An arginine on one of the target's helices offers a binder both a positive charge to pair with and a long side chain to lean against. The target is a cyclic nucleotide-binding protein from Hyphomicrobiales, possibly just one domain of it, and the binder is a 73-residue miniprotein.

Target sequence: MPFSNSPNHFLASLSSKDGELLRTHLRPMKLPLGVIFYRAEDIIDRVYFPSSGVVSLIVGVSSGQFVEAGMFGRNSVIGASALLDGSVALNQAIGQAEGSGMVGERSALKGLVDRSETLRKLLAAYEQAIFAHVQQVAACNTVHELEARLCRWLLQVRDLIQSDSLPLTQEFLSEMLGVQRSSVTLVARSLQSAGLISYRRGHIQILDLEGLREATCECYNAINSHYQRLTGWTPELNKPPSTRECA

Starting binder: SLNFSKEELLKMYEALDEYLRKNKHSDDEDTKETRKLAQKAADAFEDYIFDNENEEYKIKIIPLFLAFAERIS

The two are predicted to dock like this:
């Protein structure tokens, strides 16, 4: 089982046969903060399997503003559409929390996917999961208040990086949530006053995880339910055995 | 006076953010220096907010805000 211990859930979910197909076509790669994996209209020529970190799927509007529509991490495959005949990127993927993972060339991987029904079906499930995630975020951004949306976002990032210590700035949060920086800063201060987080320059520390879960909207659980149903992933999967008290 | 209210500081903070966003990728040296000042001012305001709006932070914030305003005038 070439990837049975992989932190990436797609790789860890591969059959022995599919794992052997992919093994020699993937190599380790860092996923740096701020790297643009692709922009809208790019030809996607690489496919990434994150082990750690967060990559945001962002959508721009004509005003120059953009909003995060979804995110990729250890529960995802970045560029998977290129292996399912969708080689033109529709939106932008950008590194938001540094990490590492595996990378393969589209040209090499496409042939393997075309020859394996099980591999193709697994990729399709992961594409459905990100689609469901994006749909839920669209609803959340329309009907839920900023405080609940900020809690959802913090919990989602925490689940992917497996740490209560989040390298996030107020500028970054405002971009991802599509709101003024002053609004996010005041809401984050409210969460801090409630004892849920503490903020200092470029860093949010989660202090009360259960409090965040109570403060967020139903969309946090709904998104996780989509991933569980479609891919079997939950935030607890592939978690280190440590208690994380050293964070 | 130079004794800004929280609401006035918030408006300047928003102006700092707008400048930082619009000039994020500038390679002009004067603009790079103004971005550094804007970021320092934004950091100081965030220190104020997250330290229970401690008025002592205004000693640091107000000179930075005024210096920024001068550079973009």
């Amino acid at each position: 089982m070439p990837f049975s211990n992989s932190p990436n859930h797609f790789l860890a979910s591969l059959s022995s046969k599919d794992g052997e197909l992919l093994r020699t076509h993937l190599r380790p790669m860092k996923l740096p903060l701020g790297v643009i994996f692709y922009r809208a209209e790019d030809i996607i020529d690489r496919v990434y399997f994150p082990s750690s970190g967060v990559v945001s799927l962002i959508v721009g509007v004509s005003s120059g503003q953009f909003v995060e529509a979804g995110m990729f991490g250890r529960n995802s495959v970045i560029g998977a559409s290129a292996l399912l005949d969708g080689s033109v990127a529709l939106n932008q993927a950008i590194g938001q929390a540094e990490g590492s993972g595996m990378v393969g060339e589209r040209s090499a991987l496409k042939g393997l996917v075309d020859r394996s029904e099980t591999l193709r079906k697994l990729l399709a499930a992961y594409e459905q999961a990100i689609f469901a995630h994006v749909q839920q975020v669209a609803a959340c951004n329309t009907v839920h208040e900023l405080e609940a949306r900020l809690c959802r976002w913090l919990l989602q990032v925490r689940d992917l990086i497996q740490s209560d210590s989040l390298p996030l700035t107020q500028e970054f949060l405002s971009e991802m949530l599509g709101v003024q920086r002053s609004s996010v800063t005041l809401v984050a201060r409210s969460l801090q006053s409630a004892g849920l987080i503490s903020y200092r320059r470029g860093h949010i520390q989660i202090l009360d995880l259960e409090g965040l879960r109570e403060a967020t909207c139903e969309c946090y659980n709904a998104i996780n339910s989509h991933y569980q149903r479609l891919t079997g992933w939950t935030p607890e999967l592939n978690k280190p055995p440590s208690t994380r008290e050293c964070a | 006076s130079l004794n800004f209210s929280k609401e006035e500081l918030l408006k300047m903070y928003e102006a700092l953010d707008e400048y930082l966003r619009k000039n994020k990728h500038s390679d002009d040296e004067d603009t790079k220096e103004t971005r550094k000042l804007a970021q320092k001012a934004a950091d100081a305001f965030e220190d104020y907010i997250f330290d229970n709006e401690n008025e002592e932070y205004k000693i640091k914030i107000i000179p930075l805000f005024l210096a920024f305003a001068e550079r973009i005038s």

All structures and changes in binding here come from prediction, not experiment.

That arginine is the target's R181. At the start, the binder's first helix lies against it and the nearby S182, T185 and L186, while the second helix reaches the target's Q170, R189, Y199 and R201. Every swap is in the binder, and each variant is built on and compared with the current lead, initially the starting design.

## Variant 1: positions 10 and 13

What do L10->D and Y13->E do in the first helix?

Result: Predicted binding is far weaker, and the lead is unchanged. L10 rests on the target's L186, while Y13 lies against R181, S182 and T185 and hydrogen-bonds to R181 and T185. With the acids, no reliable complex emerges. Replacing a greasy chain and a ring with charges probably spoils this close fit, though either swap could be responsible.

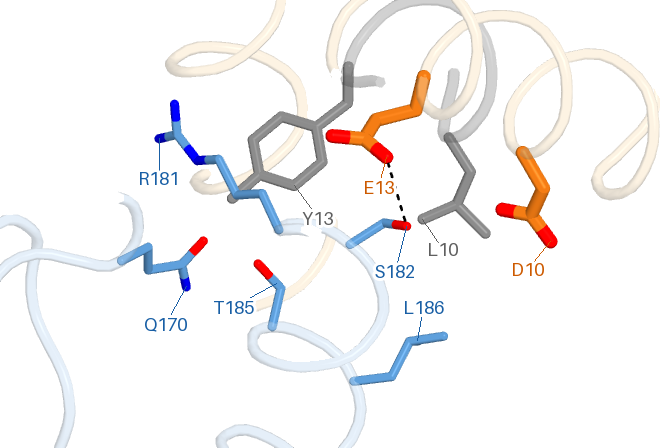
Y13->E and L10->D near the target's Q170, R181, S182, T185 and L186, with old side chains gray, new ones orange and target residues blue. The close-ups each come from a single predicted structure, whose polar contacts are dashed; the text counts only contacts that most of the models share.

## Variant 2: positions 13 and 47

How does Y13->F fare alongside D47->G in the second helix?

Result: The variant is far inferior by the score and is dropped. Its placement on the target is uncertain. Phenylalanine lacks the hydroxyl that tyrosine uses for hydrogen bonding. Glycine cannot keep D47's salt bridge to the target's R201 and tends to loosen helices. Both losses may matter.

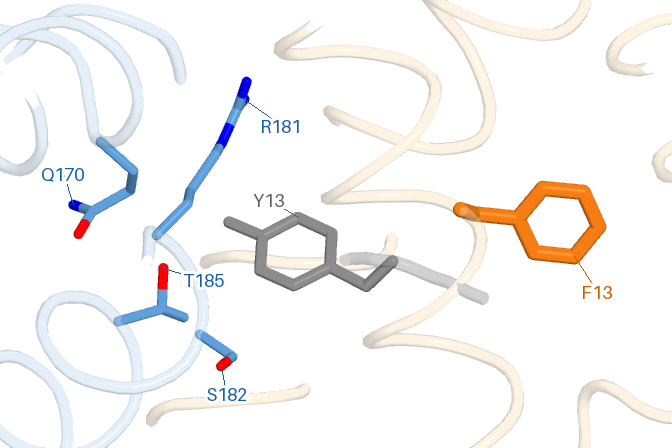
Y13->F, laid onto the earlier design's pose, with the target's Q170, R181, S182 and T185.

## Variant 3: positions 10 and 50

What follows from L10->M and F50->V, both hydrophobic swaps?

Result: Predicted binding weakens greatly, so neither is kept. In the lead, F50 on the second helix nestles among the target's Q170, T185, A188, R189 and Y199. The variant finds no dependable position. Valine is probably too small for that space, although methionine may also fit the target's L186 differently.

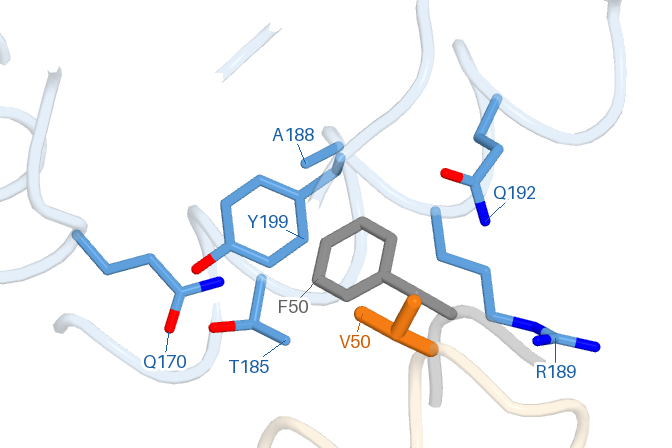
F50->V among the target's Q170, T185, A188, R189, Q192 and Y199.

## Variant 4: positions 49 and 52

What happens with I49->W in the second helix and N52->D in the following loop?

Result: This pair is inferior by the score, and the lead stands. W49 keeps isoleucine's contacts with the target's T185 and R189 and adds L186. D52 turns a glancing touch on R189 into a salt bridge. However, Y13 loses its hold on the target's R181, and hydrogen bonding to S182 passes from the binder's E14 to D17. The bulky ring may shift the first helix, offsetting the local gains.

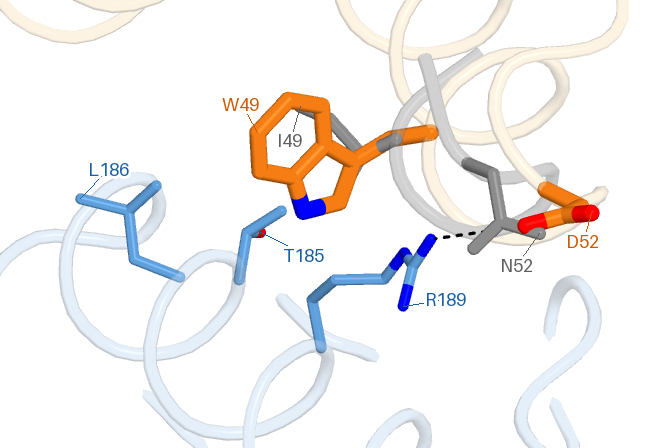
I49->W and N52->D beside the target's T185, L186 and R189.

## Variant 5: positions 10, 13, 43 and 50

How do L10->M, Y13->F, D43->M and F50->L work together?

Result: Predicted binding is much weaker, and all four are discarded. No trustworthy pose is found. The variant alters the contact with the target's L186, strips Y13's hydroxyl, removes an acid beside the target's R201 and replaces F50's flat ring with a smaller, branched chain. Their separate costs are unknown.

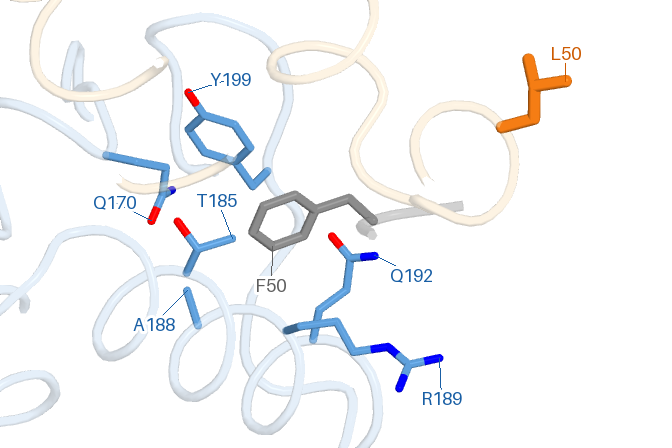
F50->L, laid onto the earlier design's pose, with the target's Q170, T185, A188, R189, Q192 and Y199.

## Variant 6: positions 14, 17, 24 and 26

What about E14->D and D17->S in the first helix, with K24->R and S26->D in the next loop?

Result: Predicted binding is stronger, and this becomes the current lead. D14 retains glutamate's contacts with the target's S182, adds a hydrogen bond to its backbone and also touches Q180. S17 still rests on the target's R181, R24 preserves the salt bridge to E175, and D26 makes no lasting contact. I49 loses a backbone hydrogen bond to the target's R189. The shorter acid's fit at position 14 is a plausible reason for the gain, but it is not tested alone.

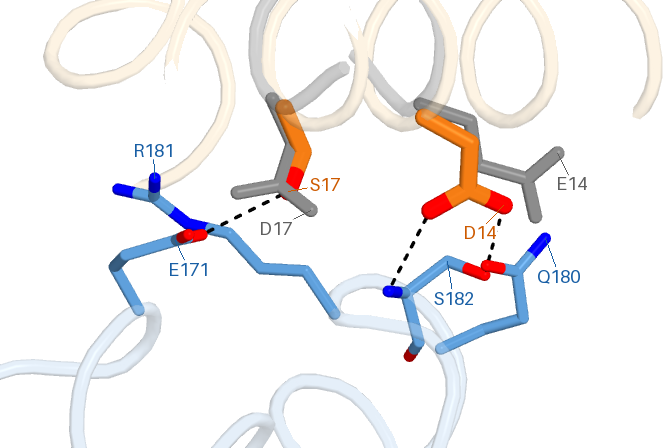
E14->D and D17->S near the target's E171, Q180, R181 and S182.

## Variant 7: positions 13, 46, 49 and 53

What comes of combining Y13->F, E46->Q, I49->V and E53->M?

Result: The combination is far inferior by the score and is set aside. F13 keeps its packing but not the hydrogen bonds to the target's R181 and T185. Q46, on the second helix, trades a salt bridge with R181 for a hydrogen bond. V49 no longer reaches the target's R189, and M53 in the loop gives up a salt bridge to it. F50 also loses contact with the target's Q170 and Q192. New contacts from D14 and R21 apparently cannot make up for the looser grip on both arginines.

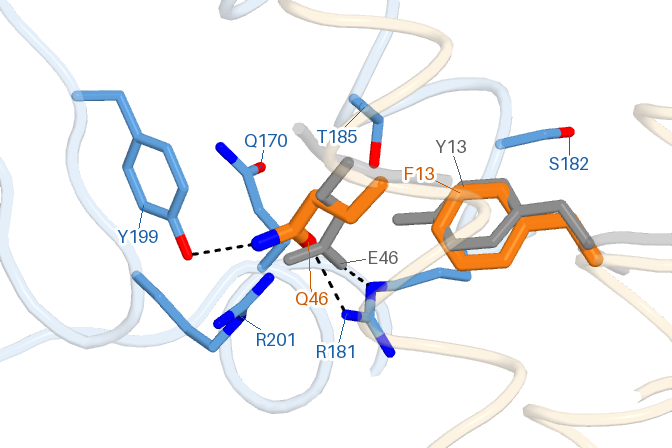
E46->Q and Y13->F with the target's Q170, R181, S182, T185, Y199 and R201.

## Variant 8: positions 4 and 43

How does the design respond to F4->M near the N-terminus and D43->E in the second helix?

Result: It is superior by the score, and both swaps enter the lead. Position 4 has no steady contact either way. E43 keeps the packing and salt bridge with the target's R201 but drops a backbone hydrogen bond, and E46 loses a hydrogen bond to the target's Y199. These contacts do not explain the gain. Glutamate's greater preference for helices may contribute.

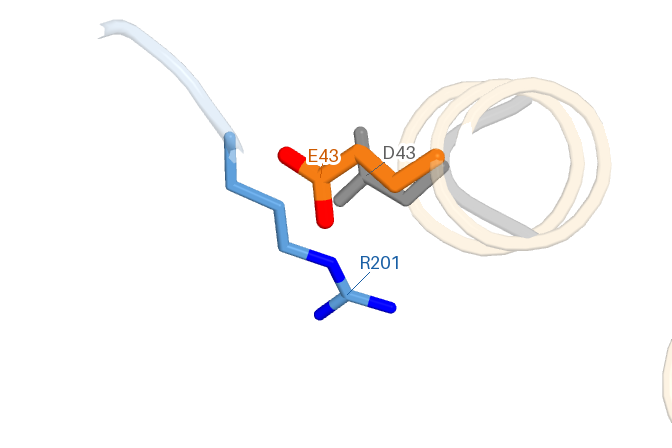
D43->E beside the target's R201.

## Variant 9: positions 17 and 47

What is the effect of S17->E with D47->W?

Result: Predicted binding falls sharply, leaving the lead in place. The complex can no longer be modelled with confidence. Tryptophan removes D47's salt bridge to the target's R201 and adds considerable bulk. Glutamate could in principle pair with the target's R181, but may be too long for the spot S17 occupies.

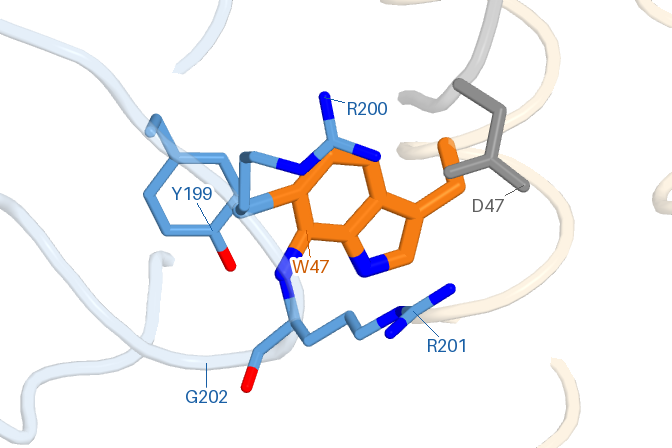
D47->W near the target's Y199, R200, R201 and G202.

## Variant 10: positions 43 and 47

Do E43->K and D47->S change the picture?

Result: The variant is far inferior by the score, so the lead keeps both acids. Each forms a salt bridge with the target's R201, whereas neither K43 nor S47 holds any steady contact. L10 also slips off the target's S182. This suggests that R201 needs negative charge opposite it, and lysine may even repel it.

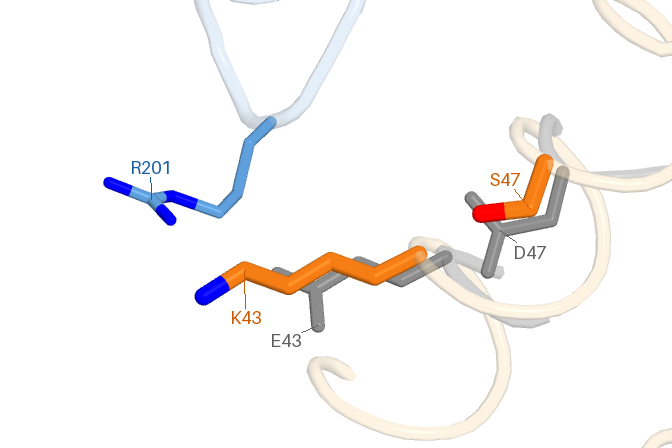
E43->K and D47->S beside the target's R201.

## Variant 11: positions 17 and 53

Where do S17->T and E53->K leave the design?

Result: Predicted binding is far weaker, and neither swap carries forward. No credible pose emerges. S17 sits against the target's R181, where a branched threonine might fit awkwardly. E53 only grazes the target's R189 in this lead, but lysine would put like charges close together. The light original contacts do not readily explain so large a drop.

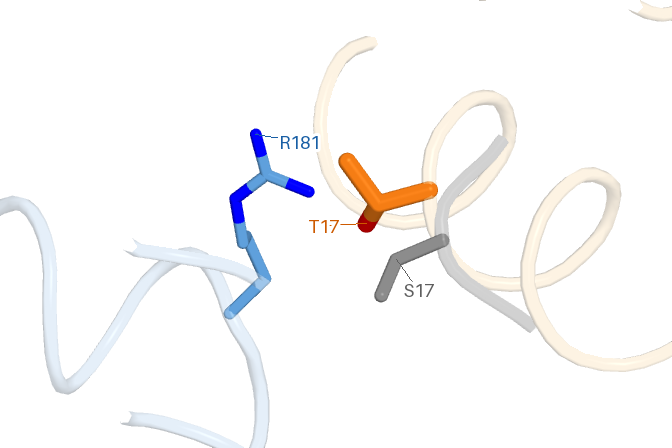
S17->T beside the target's R181.

## Variant 12: positions 24 and 50

What do R24->A and F50->Q bring?

Result: The pair is much inferior by the score and is not retained. The binder's position becomes uncertain. In the lead, R24 forms salt bridges with the target's E171 and E175, which alanine cannot do. Polar, flexible glutamine is also unlikely to match F50's packing among the target's T185, A188 and Y199. Either loss could account for the outcome.

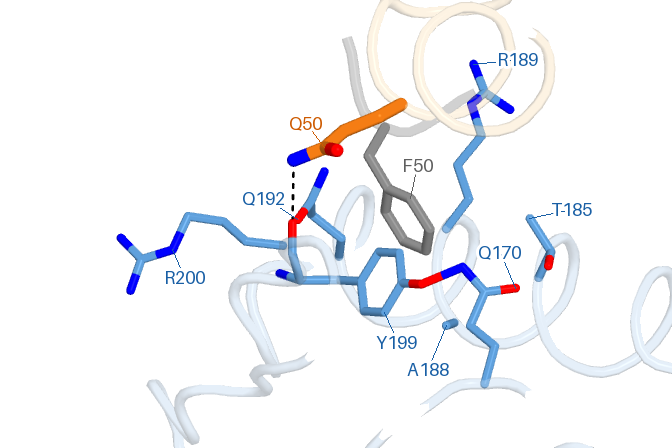
F50->Q among the target's Q170, T185, A188, R189, Q192, Y199 and R200.

## Variant 13: positions 2 and 61

How do L2->K near the N-terminus and I61->V in the third helix perform?

Result: Predicted binding strengthens, making this the current lead. Neither position steadily touches the target before or after, and elsewhere the binder's R21 loses contact with the target's Q65. The interface offers no explanation, so any benefit may come from the binder's own surface or fold.

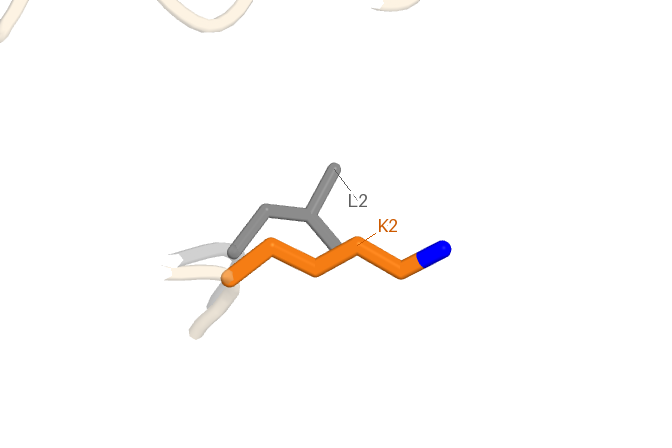
L2->K, with no target residue close enough to draw.

## Variant 14: positions 6, 24, 46 and 49

What happens when K6->E, R24->I, E46->L and I49->F are combined?

Result: The variant is far inferior by the score, and the lead holds. E6, in the first helix, gains a salt bridge to the target's R189. L46 adds packing on the target's Y199, and F49 on L186. But I24 abandons the salt bridges to the target's E171 and E175, L46 loses the one to R181, and F49 loses a backbone hydrogen bond to R189. Y13 also stops hydrogen-bonding to the target's R181 and T185. Extra hydrophobic contact seems a poor exchange for these polar links.

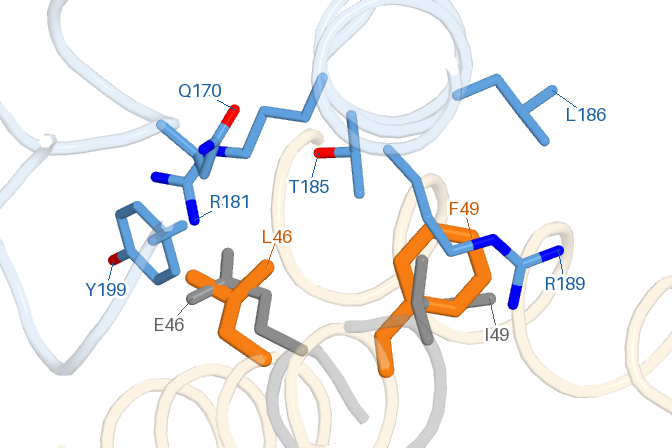
I49->F and E46->L with the target's Q170, R181, T185, L186, R189 and Y199.

## Variant 15: positions 16 and 55

What do L16->I in the first helix and E55->P in the third do?

Result: Predicted binding is essentially unchanged, and the lead stays. Neither position has a lasting contact with the target in either form. Proline often disrupts helices but is probably tolerated here because it sits near the start of one.

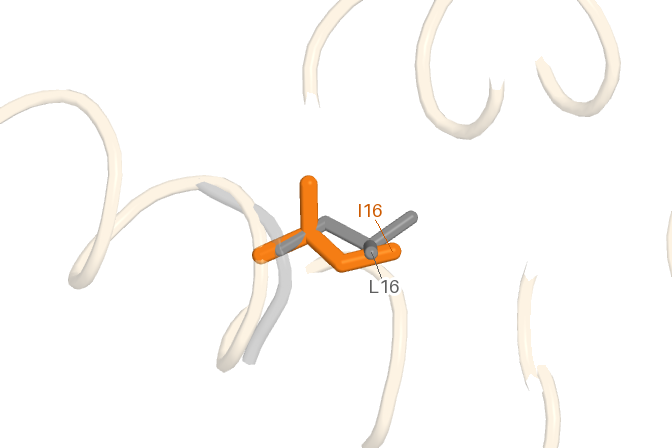
L16->I, with no target residue near enough to be shown.

## What the predictions favor

The best design overall is variant 13, with far stronger predicted binding than the start and a confidently modelled interface. It carries L2->K, F4->M, E14->D, D17->S, K24->R, S26->D, D43->E and I61->V.

Final binder: SKNMSKEELLKMYDALSEYLRKNRHDDDEDTKETRKLAQKAAEAFEDYIFDNENEEYKIKVIPLFLAFAERIS

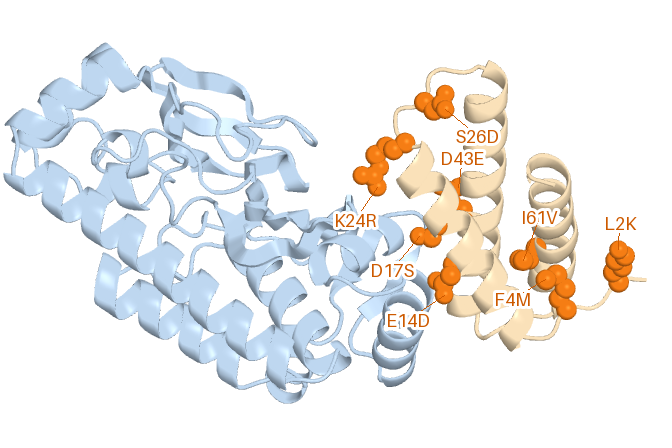
The whole final complex, with the target pale blue, the binder pale orange and side chains that differ from the start as orange spheres.

Because swaps always come in groups, preferences at single positions are inferences. The predictions favor a core of two binder rings: Y13, with its hydroxyl, against the target's R181 and T185, and F50 between Q170, A188, R189 and Y199. Medium-sized hydrophobic chains flank them, L10 on the target's L186 and I49 on T185 and R189.

Around that core, the predictions favor complementary charge: binder acids at 43 and 47 for the target's R201, with D47 also reaching R200, an acid at 46 for R181, and a base at 24 for E171 and E175. A short acid at 14 suits the target's S182, and serine at 17 fits against R181.

The changes to avoid are those that recur in variants with weaker predicted binding: losing Y13's hydroxyl, replacing F50's ring, putting an aromatic residue at 49, and removing or reversing the binder's paired charges.